# A nanobody against a muconolactone Delta-isomerase family protein

A glutamate stands out at this site, a negative charge on a helix bordering a largely hydrophobic surface. It belongs to our target, a muconolactone Delta-isomerase family protein from Aurantimicrobium, of which the sequence may cover only one domain. The binder is a 118-residue nanobody.

Target: MSEFMVISTFKPGTDMSDVMKVVEEEKLKVKELQAAGRMGQIFLAVPQGKVFINLDAEDAVAAEAAVKELPMSAWWDLEVFTLSGKA

Starting nanobody: EVQLVESGGGLVQPGGSLRLSCTASGMISGLNTMGWYRQAPGNQRELAATITGDGVTKYADSVKGRFTISRDKNTVYLQMNSLKPEDTAVYYCHLFQFIYLNGAKNYWGQGTQVTVSS

Computed backbone of the complex, before any changes:
Amino acid sequence: MSEFMVISTFKPGTDMSDVMKVVEEEKLKVKELQAAGRMGQIFLAVPQGKVFINLDAEDAVAAEAAVKELPMSAWWDLEVFTLSGKA
Amino acid sequence: EVQLVESGGGLVQPGGSLRLSCTASGMISGLNTMGWYRQAPGNQRELAATITGDGVTKYADSVKGRFTISRDKNTVYLQMNSLKPEDTAVYYCHLFQFIYLNGAKNYWGQGTQVTVSS
Repeated sequence: MSEFMVISTFKPGTDMSDVMKVVEEEKLKVKELQAAGRMGQIFLAVPQGKVFINLDAEDAVAAEAAVKELPMSAWWDLEVFTLSGKA
Repeated sequence: EVQLVESGGGLVQPGGSLRLSCTASGMISGLNTMGWYRQAPGNQRELAATITGDGVTKYADSVKGRFTISRDKNTVYLQMNSLKPEDTAVYYCHLFQFIYLNGAKNYWGQGTQVTVSS
């Protein structure tokens, strides 16, 4: 298992009313993934509209797949970074 | 906390023009919509125009072709041309923003009176 940071950015033109329809499902899925030890802390860059999601996964493909289990990922562009450690 | 500061209302003759502005201050999410709603006496508040952070606009049918919404970061402008008496209303600046896992919030300005005298 390796540690990853996935940076999620809402795509241009995202309809916020559609996003709001899945907020409760999103919250439940986050809790499920965190309880399973697959998802760690989530950090927000609110003015930039970015969500930073810490994950433990076998590889970068698996980390991305875990983020795609989140309903809101339908509106995200994702960047995946392998974390080598803390400074 | 978000604050909205509006300006630009007033009294104008039919056919005239006004420009409204509104600046949002505080923590503003990158996923938001700003705009203007209006309320005439005895009527419900209705959308006039909205614009998203990435520039997508929406207009009420009653103002299309006469009103233009524009935006520079957290300041929104409404250019109102060819004004008619039926445009007389209090115009409210509106911010709707979403913060991941915290939900969405609506913010309203105090309103600015636009009066088109007949």

All structures and outcomes here are computed, and none has been tested by experiment. Numbering is sequential along each chain, with no antibody scheme applied. That glutamate is the target's E26. Substitutions are always in the binder, and each variant is built on the running best and compared with it.

## CDR3 beside the glutamate, and CDR2 at the edge

For Y100N, in CDR3, the model expects binding to fall sharply. The binder's Y100 hydrogen-bonds to the target's E26 and rests against E26, I42, L44, V51, M72 and W76. Tyrosine suits such a mixed pocket, offering a ring to the hydrophobic walls and a hydroxyl to the carboxylate. Asparagine is probably too short and polar to do both jobs, though the variant has no reliable pose to inspect.

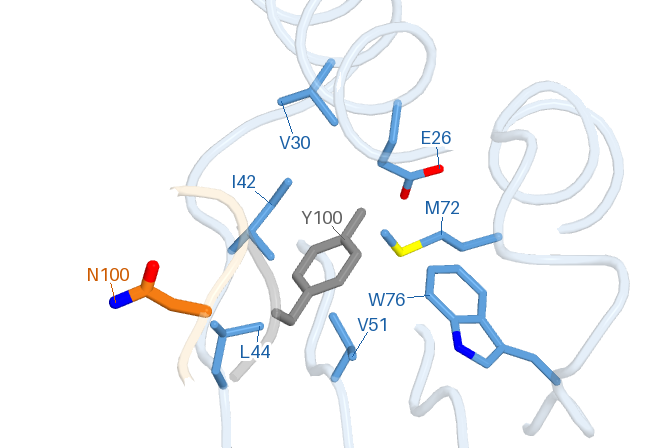
Y100N, with the old side chain in gray, the new one in orange and target residues, including E26, I42, L44 and W76, in blue. Only one of the repeated predictions is pictured each time, with dashes for its possible hydrogen bonds; the text counts only contacts that most of the models share.

Y100W with L101Y, when placed in the running best, shifts predicted binding unfavorably. The tryptophan gives up the E26 hydrogen bond and lies instead against the target's F10, L44, V46, G49, K50 and V51. Its CDR3 neighbor Y101 keeps the leucine's contacts with target K27 and V30 and adds E26 and L44. The binder's D54 also leaves target P12, and I99 leaves V46. I suspect the indole fits the tyrosine's pocket poorly, but the two substitutions cannot be separated.

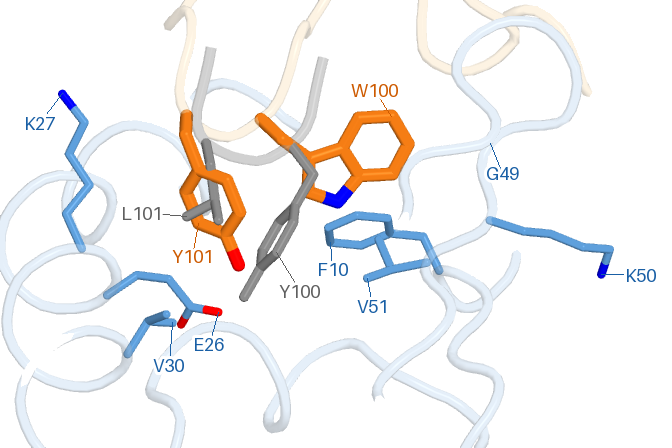
Y100W and L101Y, with target residues including F10, E26, K27, V30 and V51.

If I had to sum up the prediction for G53Y, in CDR2, in a word, it would be better. Neither glycine nor tyrosine touches the target consistently. Elsewhere, the binder's L101 picks up target E26 and D54 loses P12. Replacing glycine could restrict the loop's flexibility, but the contacts do not explain the gain. G53Y joins the running best.

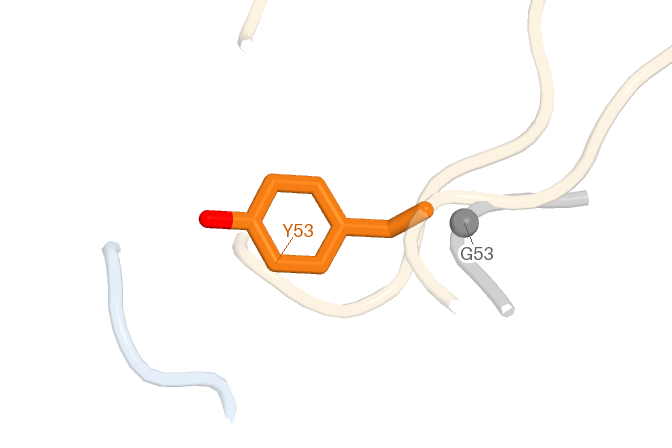
G53Y, with no target residue near enough to be drawn.

In this model, Y100N on the new background appears to leave the binder much worse at binding the target. Again the tyrosine's hydrogen bond and hydrophobic packing give way to a complex that cannot be placed with confidence. The CDR2 tyrosine evidently does not compensate.

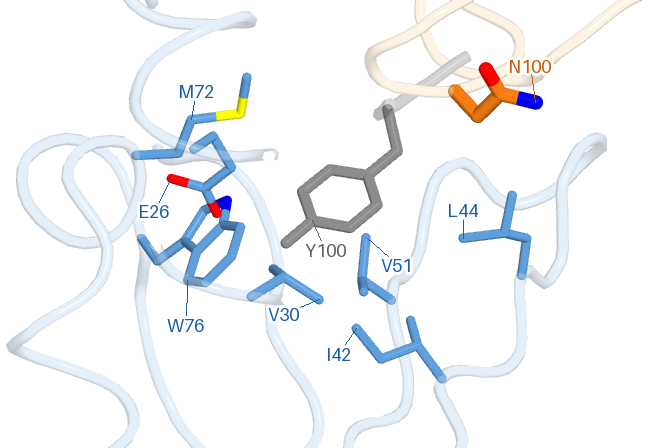
Y100N laid onto the earlier design's pose, with target residues including E26, L44, V51 and W76.

The predicted change in binding for Y100K is a large decrease. Lysine might in principle pair with the target's E26, yet no dependable pose emerges. Most of the tyrosine's partners are hydrophobic, and a flexible, charged chain is probably a poor replacement for a ring among them.

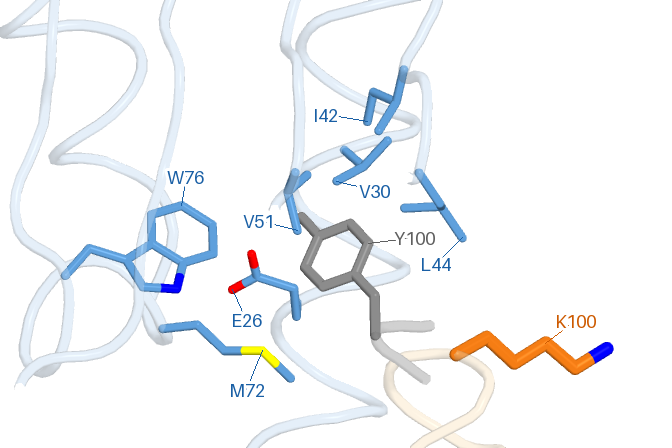
Y100K laid onto the earlier design's pose, with target residues including E26, I42, M72 and W76.

## The hydrophobic patch and its rim

The expected effect of F98H on affinity is strongly detrimental. The binder's F98, in CDR3, nestles among the target's F10, M16, V19, M20 and M72. Histidine retains only M16 and M20, and the adjacent I99 loses target V46. A smaller, more polar ring presumably fills this greasy patch less well and costs more to strip of water.

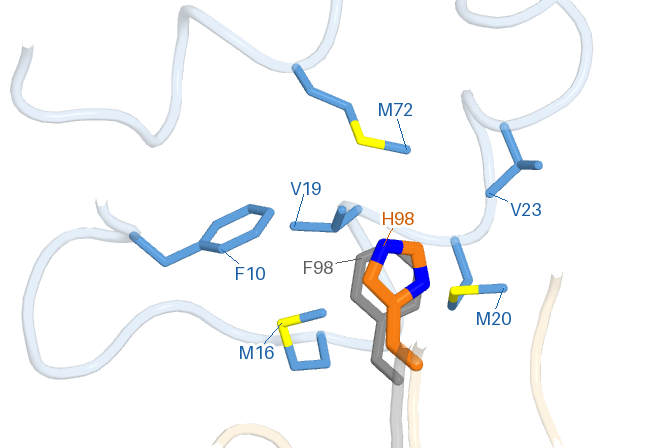
F98H, with target residues F10, M16, V19, M20, V23 and M72.

For L31Y, in CDR1, the model expects binding to rise. Leucine touches the target's F10 and G49, both on strands. Tyrosine keeps these contacts and hydrogen-bonds to the backbone of both residues, while the binder's L101 slips off E26. The likely benefit is a side chain that can pack at the rim of the patch and also reach polar main-chain groups. L31Y is carried forward alongside G53Y.

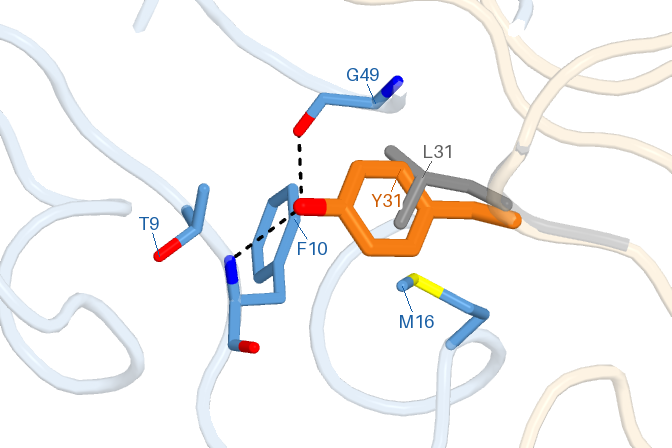
L31Y, with target residues T9, F10, M16 and G49.

Y100L, when placed in the running best, shifts predicted binding very unfavorably. Leucine cannot hydrogen-bond to the target's E26, and it settles against F10, L44, V46, G49 and V51, much as tryptophan does. The binder's L101 leaves K27 for E26, I42 and L44, all partners of the missing tyrosine. Hydrophobicity alone seems insufficient at position 100: of the side chains tried, only tyrosine is seen to span the pocket from E26 to W76.

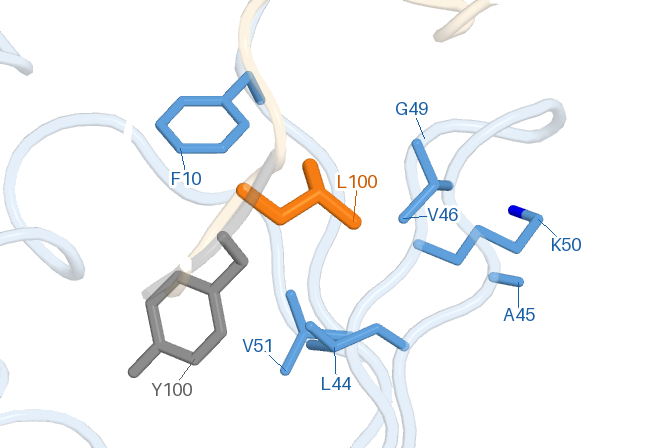
Y100L, with target residues including F10, L44, V46, G49 and V51.

I would sum up the prediction for Y31K with D54P as much worse. In CDR1, lysine merely grazes the target's F10, losing the tyrosine's packing and hydrogen bonds at F10 and G49. In CDR2, proline makes no lasting contact where aspartate hydrogen-bonds to the backbone of target G13. The binder's M27 also loses P47, and small gains by F96, F98 and L101 on target M20, V23 and E26 do not make up the difference. Either substitution, or both, could be responsible.

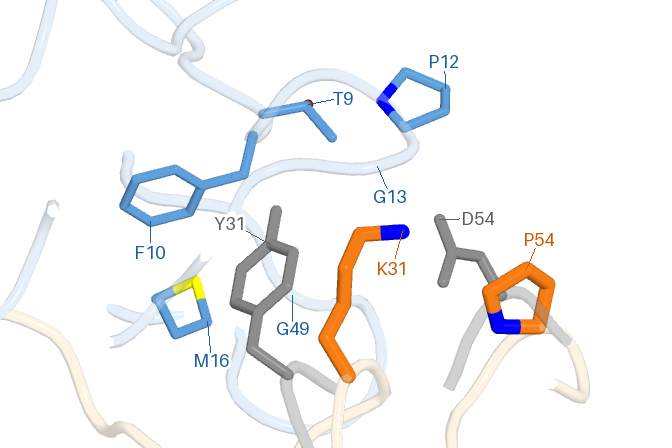
Y31K and D54P, with target residues including F10, P12, G13 and G49.

In this model, G30I with F96E appears to leave the binder better at binding the target. The binder's G30, in CDR1, makes backbone-to-backbone hydrogen bonds with target V46 and P47. Isoleucine keeps the one to P47 and adds packing against Q48. In CDR3, position 96 trades a phenylalanine on target M16 for a glutamate on M20, so an aromatic ring is apparently dispensable there.

The surroundings adjust too. The binder's Y53 now rests on target M16 and hydrogen-bonds to the backbone of T14, and L101 regains E26. Meanwhile Y31 loses its hydrogen bonds to F10 and G49, and D54 its bond to G13. The new packing may outweigh those losses, but neither substitution can be credited alone. Both enter the running best.

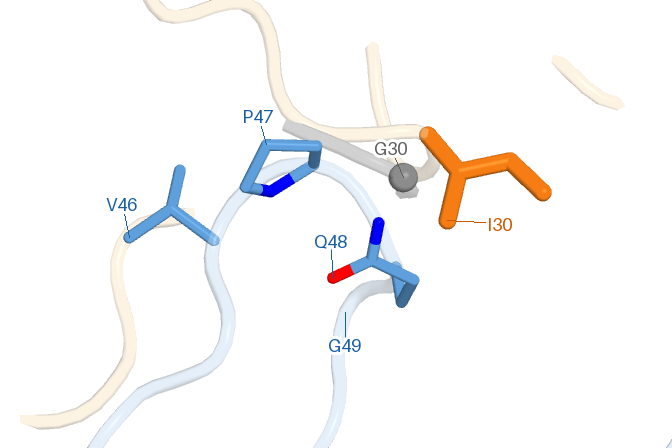
G30I, with target residues V46, P47, Q48 and G49.

## The helix face and the flanking loops

The predicted change in binding for L101W is a decrease. The binder's L101, in CDR3, lies along the target helix bearing E26, K27 and V30. Tryptophan keeps K27 and V30 but exchanges E26 for I42, while the binder's Y31 recovers its hydrogen bond to F10. The bulkier ring may follow the helix less neatly, though these modest changes do not settle the cause.

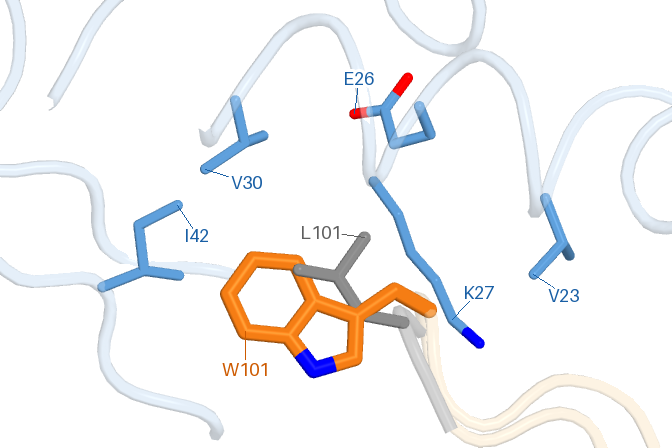
L101W, with target residues V23, E26, K27, V30 and I42.

No effect on affinity is expected from M27V, in CDR1. Valine touches the target's V46 and P47 just as methionine does, so a short hydrophobic side chain appears to be enough for this small nonpolar surface. The running best keeps methionine.

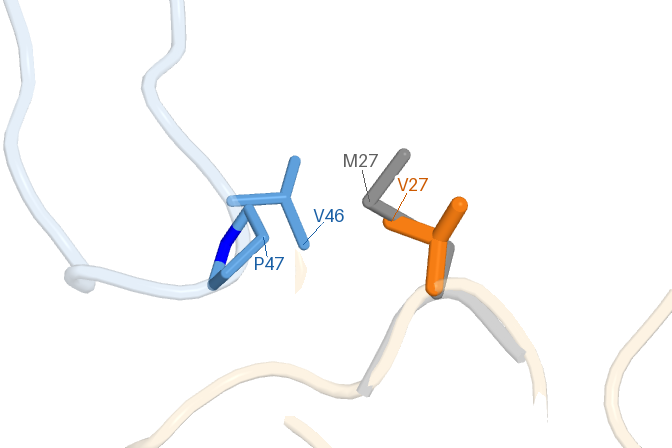
M27V, with target residues V46 and P47.

For Y31R with Y53N, the model expects binding to fall. In CDR1, arginine stays on the target's F10 and finds the backbone of T14, but gives up M16 and G49. In CDR2, asparagine loses the tyrosine's hold on both T14 and M16, and the binder's E96 comes off M20. Removing both rings from target M16 is a plausible cause, although their separate contributions are unknown.

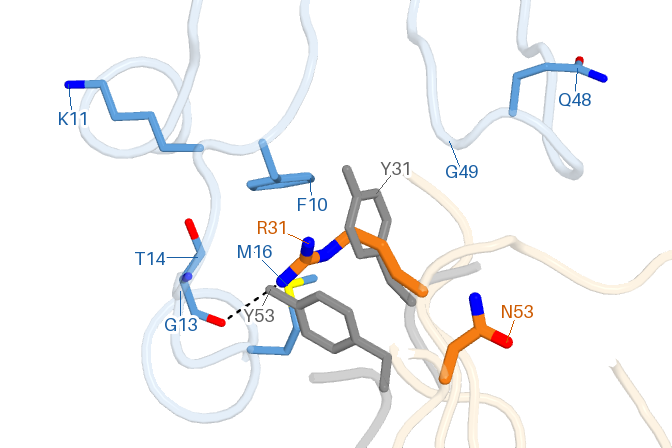
Y31R and Y53N, with target residues including F10, T14, M16 and G49.

D54N, when placed in the running best, leaves predicted binding about where it was. Aspartate and asparagine alike only brush the target loop at G13 and T14, which suggests that the charge at this CDR2 position now matters little. Aspartate stays.

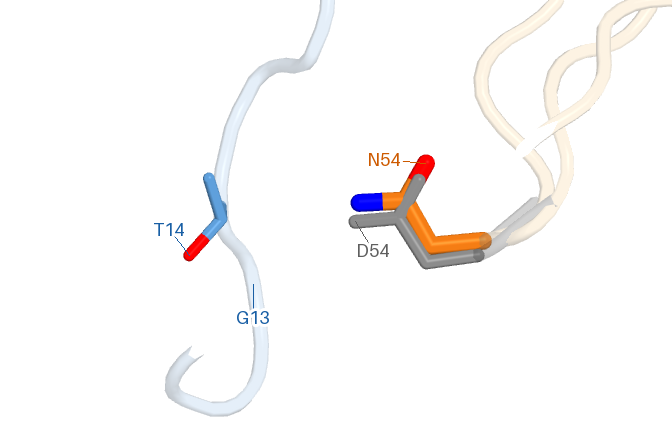
D54N, with target residues G13 and T14.

My summary of the prediction for I28S, in CDR1, is far worse. Both side chains make only marginal contact with the target's V46 and P47, so the telling changes are next door. The binder's M27 loses V46 and P47, and I30 loses its backbone hydrogen bond to P47. Restored hydrogen bonds from Y31 to target G49 and from D54 to G13 do not compensate. I infer that isoleucine supports the shape of CDR1, holding its neighbors against the target.

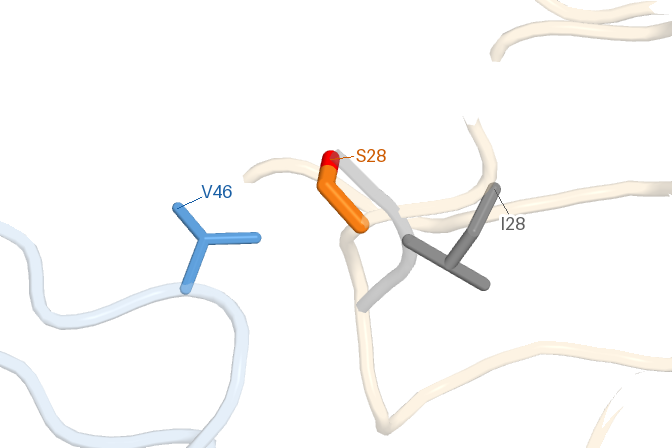
I28S, with target residue V46.

In this model, L101I with A104E, both in CDR3, appears to leave the binder worse at binding the target. Isoleucine keeps the target's E26 and K27 but misses V30, perhaps because it branches closer to the backbone than leucine. Glutamate touches target M20 as alanine does, but brings a charge to that nonpolar neighbor. Either could account for the loss.

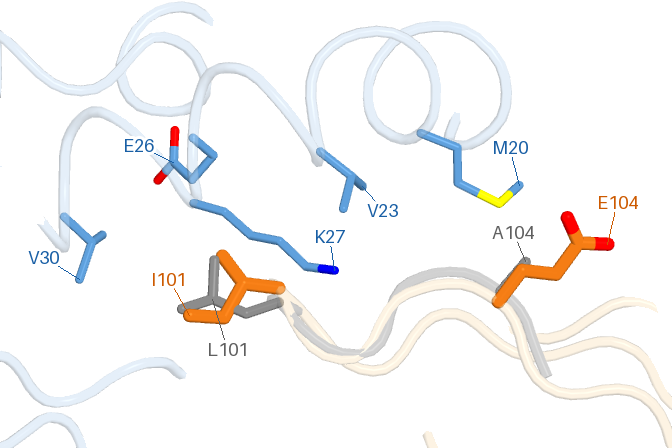
L101I and A104E, with target residues M20, V23, E26, K27 and V30.

## The interface as a whole

The overall best design carries G30I, L31Y, G53Y and F96E. It is predicted to bind far better than the starting nanobody, with a confidently modelled interface.

Final nanobody: EVQLVESGGGLVQPGGSLRLSCTASGMISIYNTMGWYRQAPGNQRELAATITYDGVTKYADSVKGRFTISRDKNTVYLQMNSLKPEDTAVYYCHLEQFIYLNGAKNYWGQGTQVTVSS

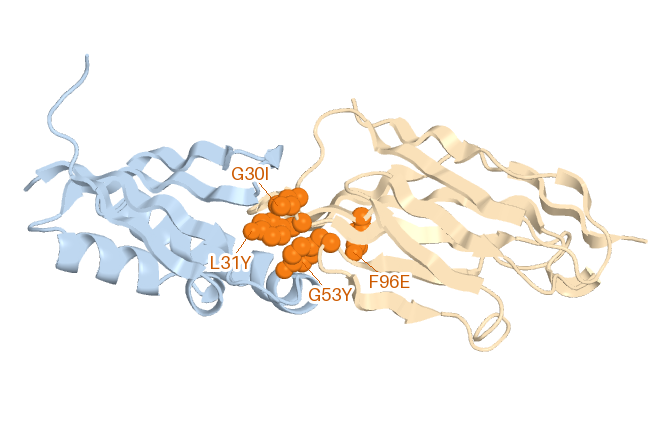
The whole final complex, with the target in pale blue, the binder in pale orange and the side chains that differ from the start as orange spheres.

The predictions favor an interface anchored by CDR3. Binder position 100 calls for tyrosine, which hydrogen-bonds to the target's E26 while packing among I42, L44, V51, M72 and W76. Position 98 favors phenylalanine in the patch formed by target F10, M16, V19, M20 and M72. Leucine at 101 along the target helix and alanine at 104 beside M20 do better than the variants that replace them.

Around that core, the predictions favor tyrosines at binder positions 31 and 53, which both end up against target M16. CDR1 does best with isoleucine at 28 and a backbone that meets target P47, while I30 and E96 are supported only as a pair. There is some freedom at binder position 27, which accepts methionine or valine, and at 54, which accepts aspartate or asparagine.

The things to avoid, by these predictions, are asparagine, lysine or leucine at binder position 100, histidine at 98, serine at 28 and tryptophan at 101. Tryptophan at 100 and positive charges at 31 also look unpromising, though they appear only alongside other substitutions.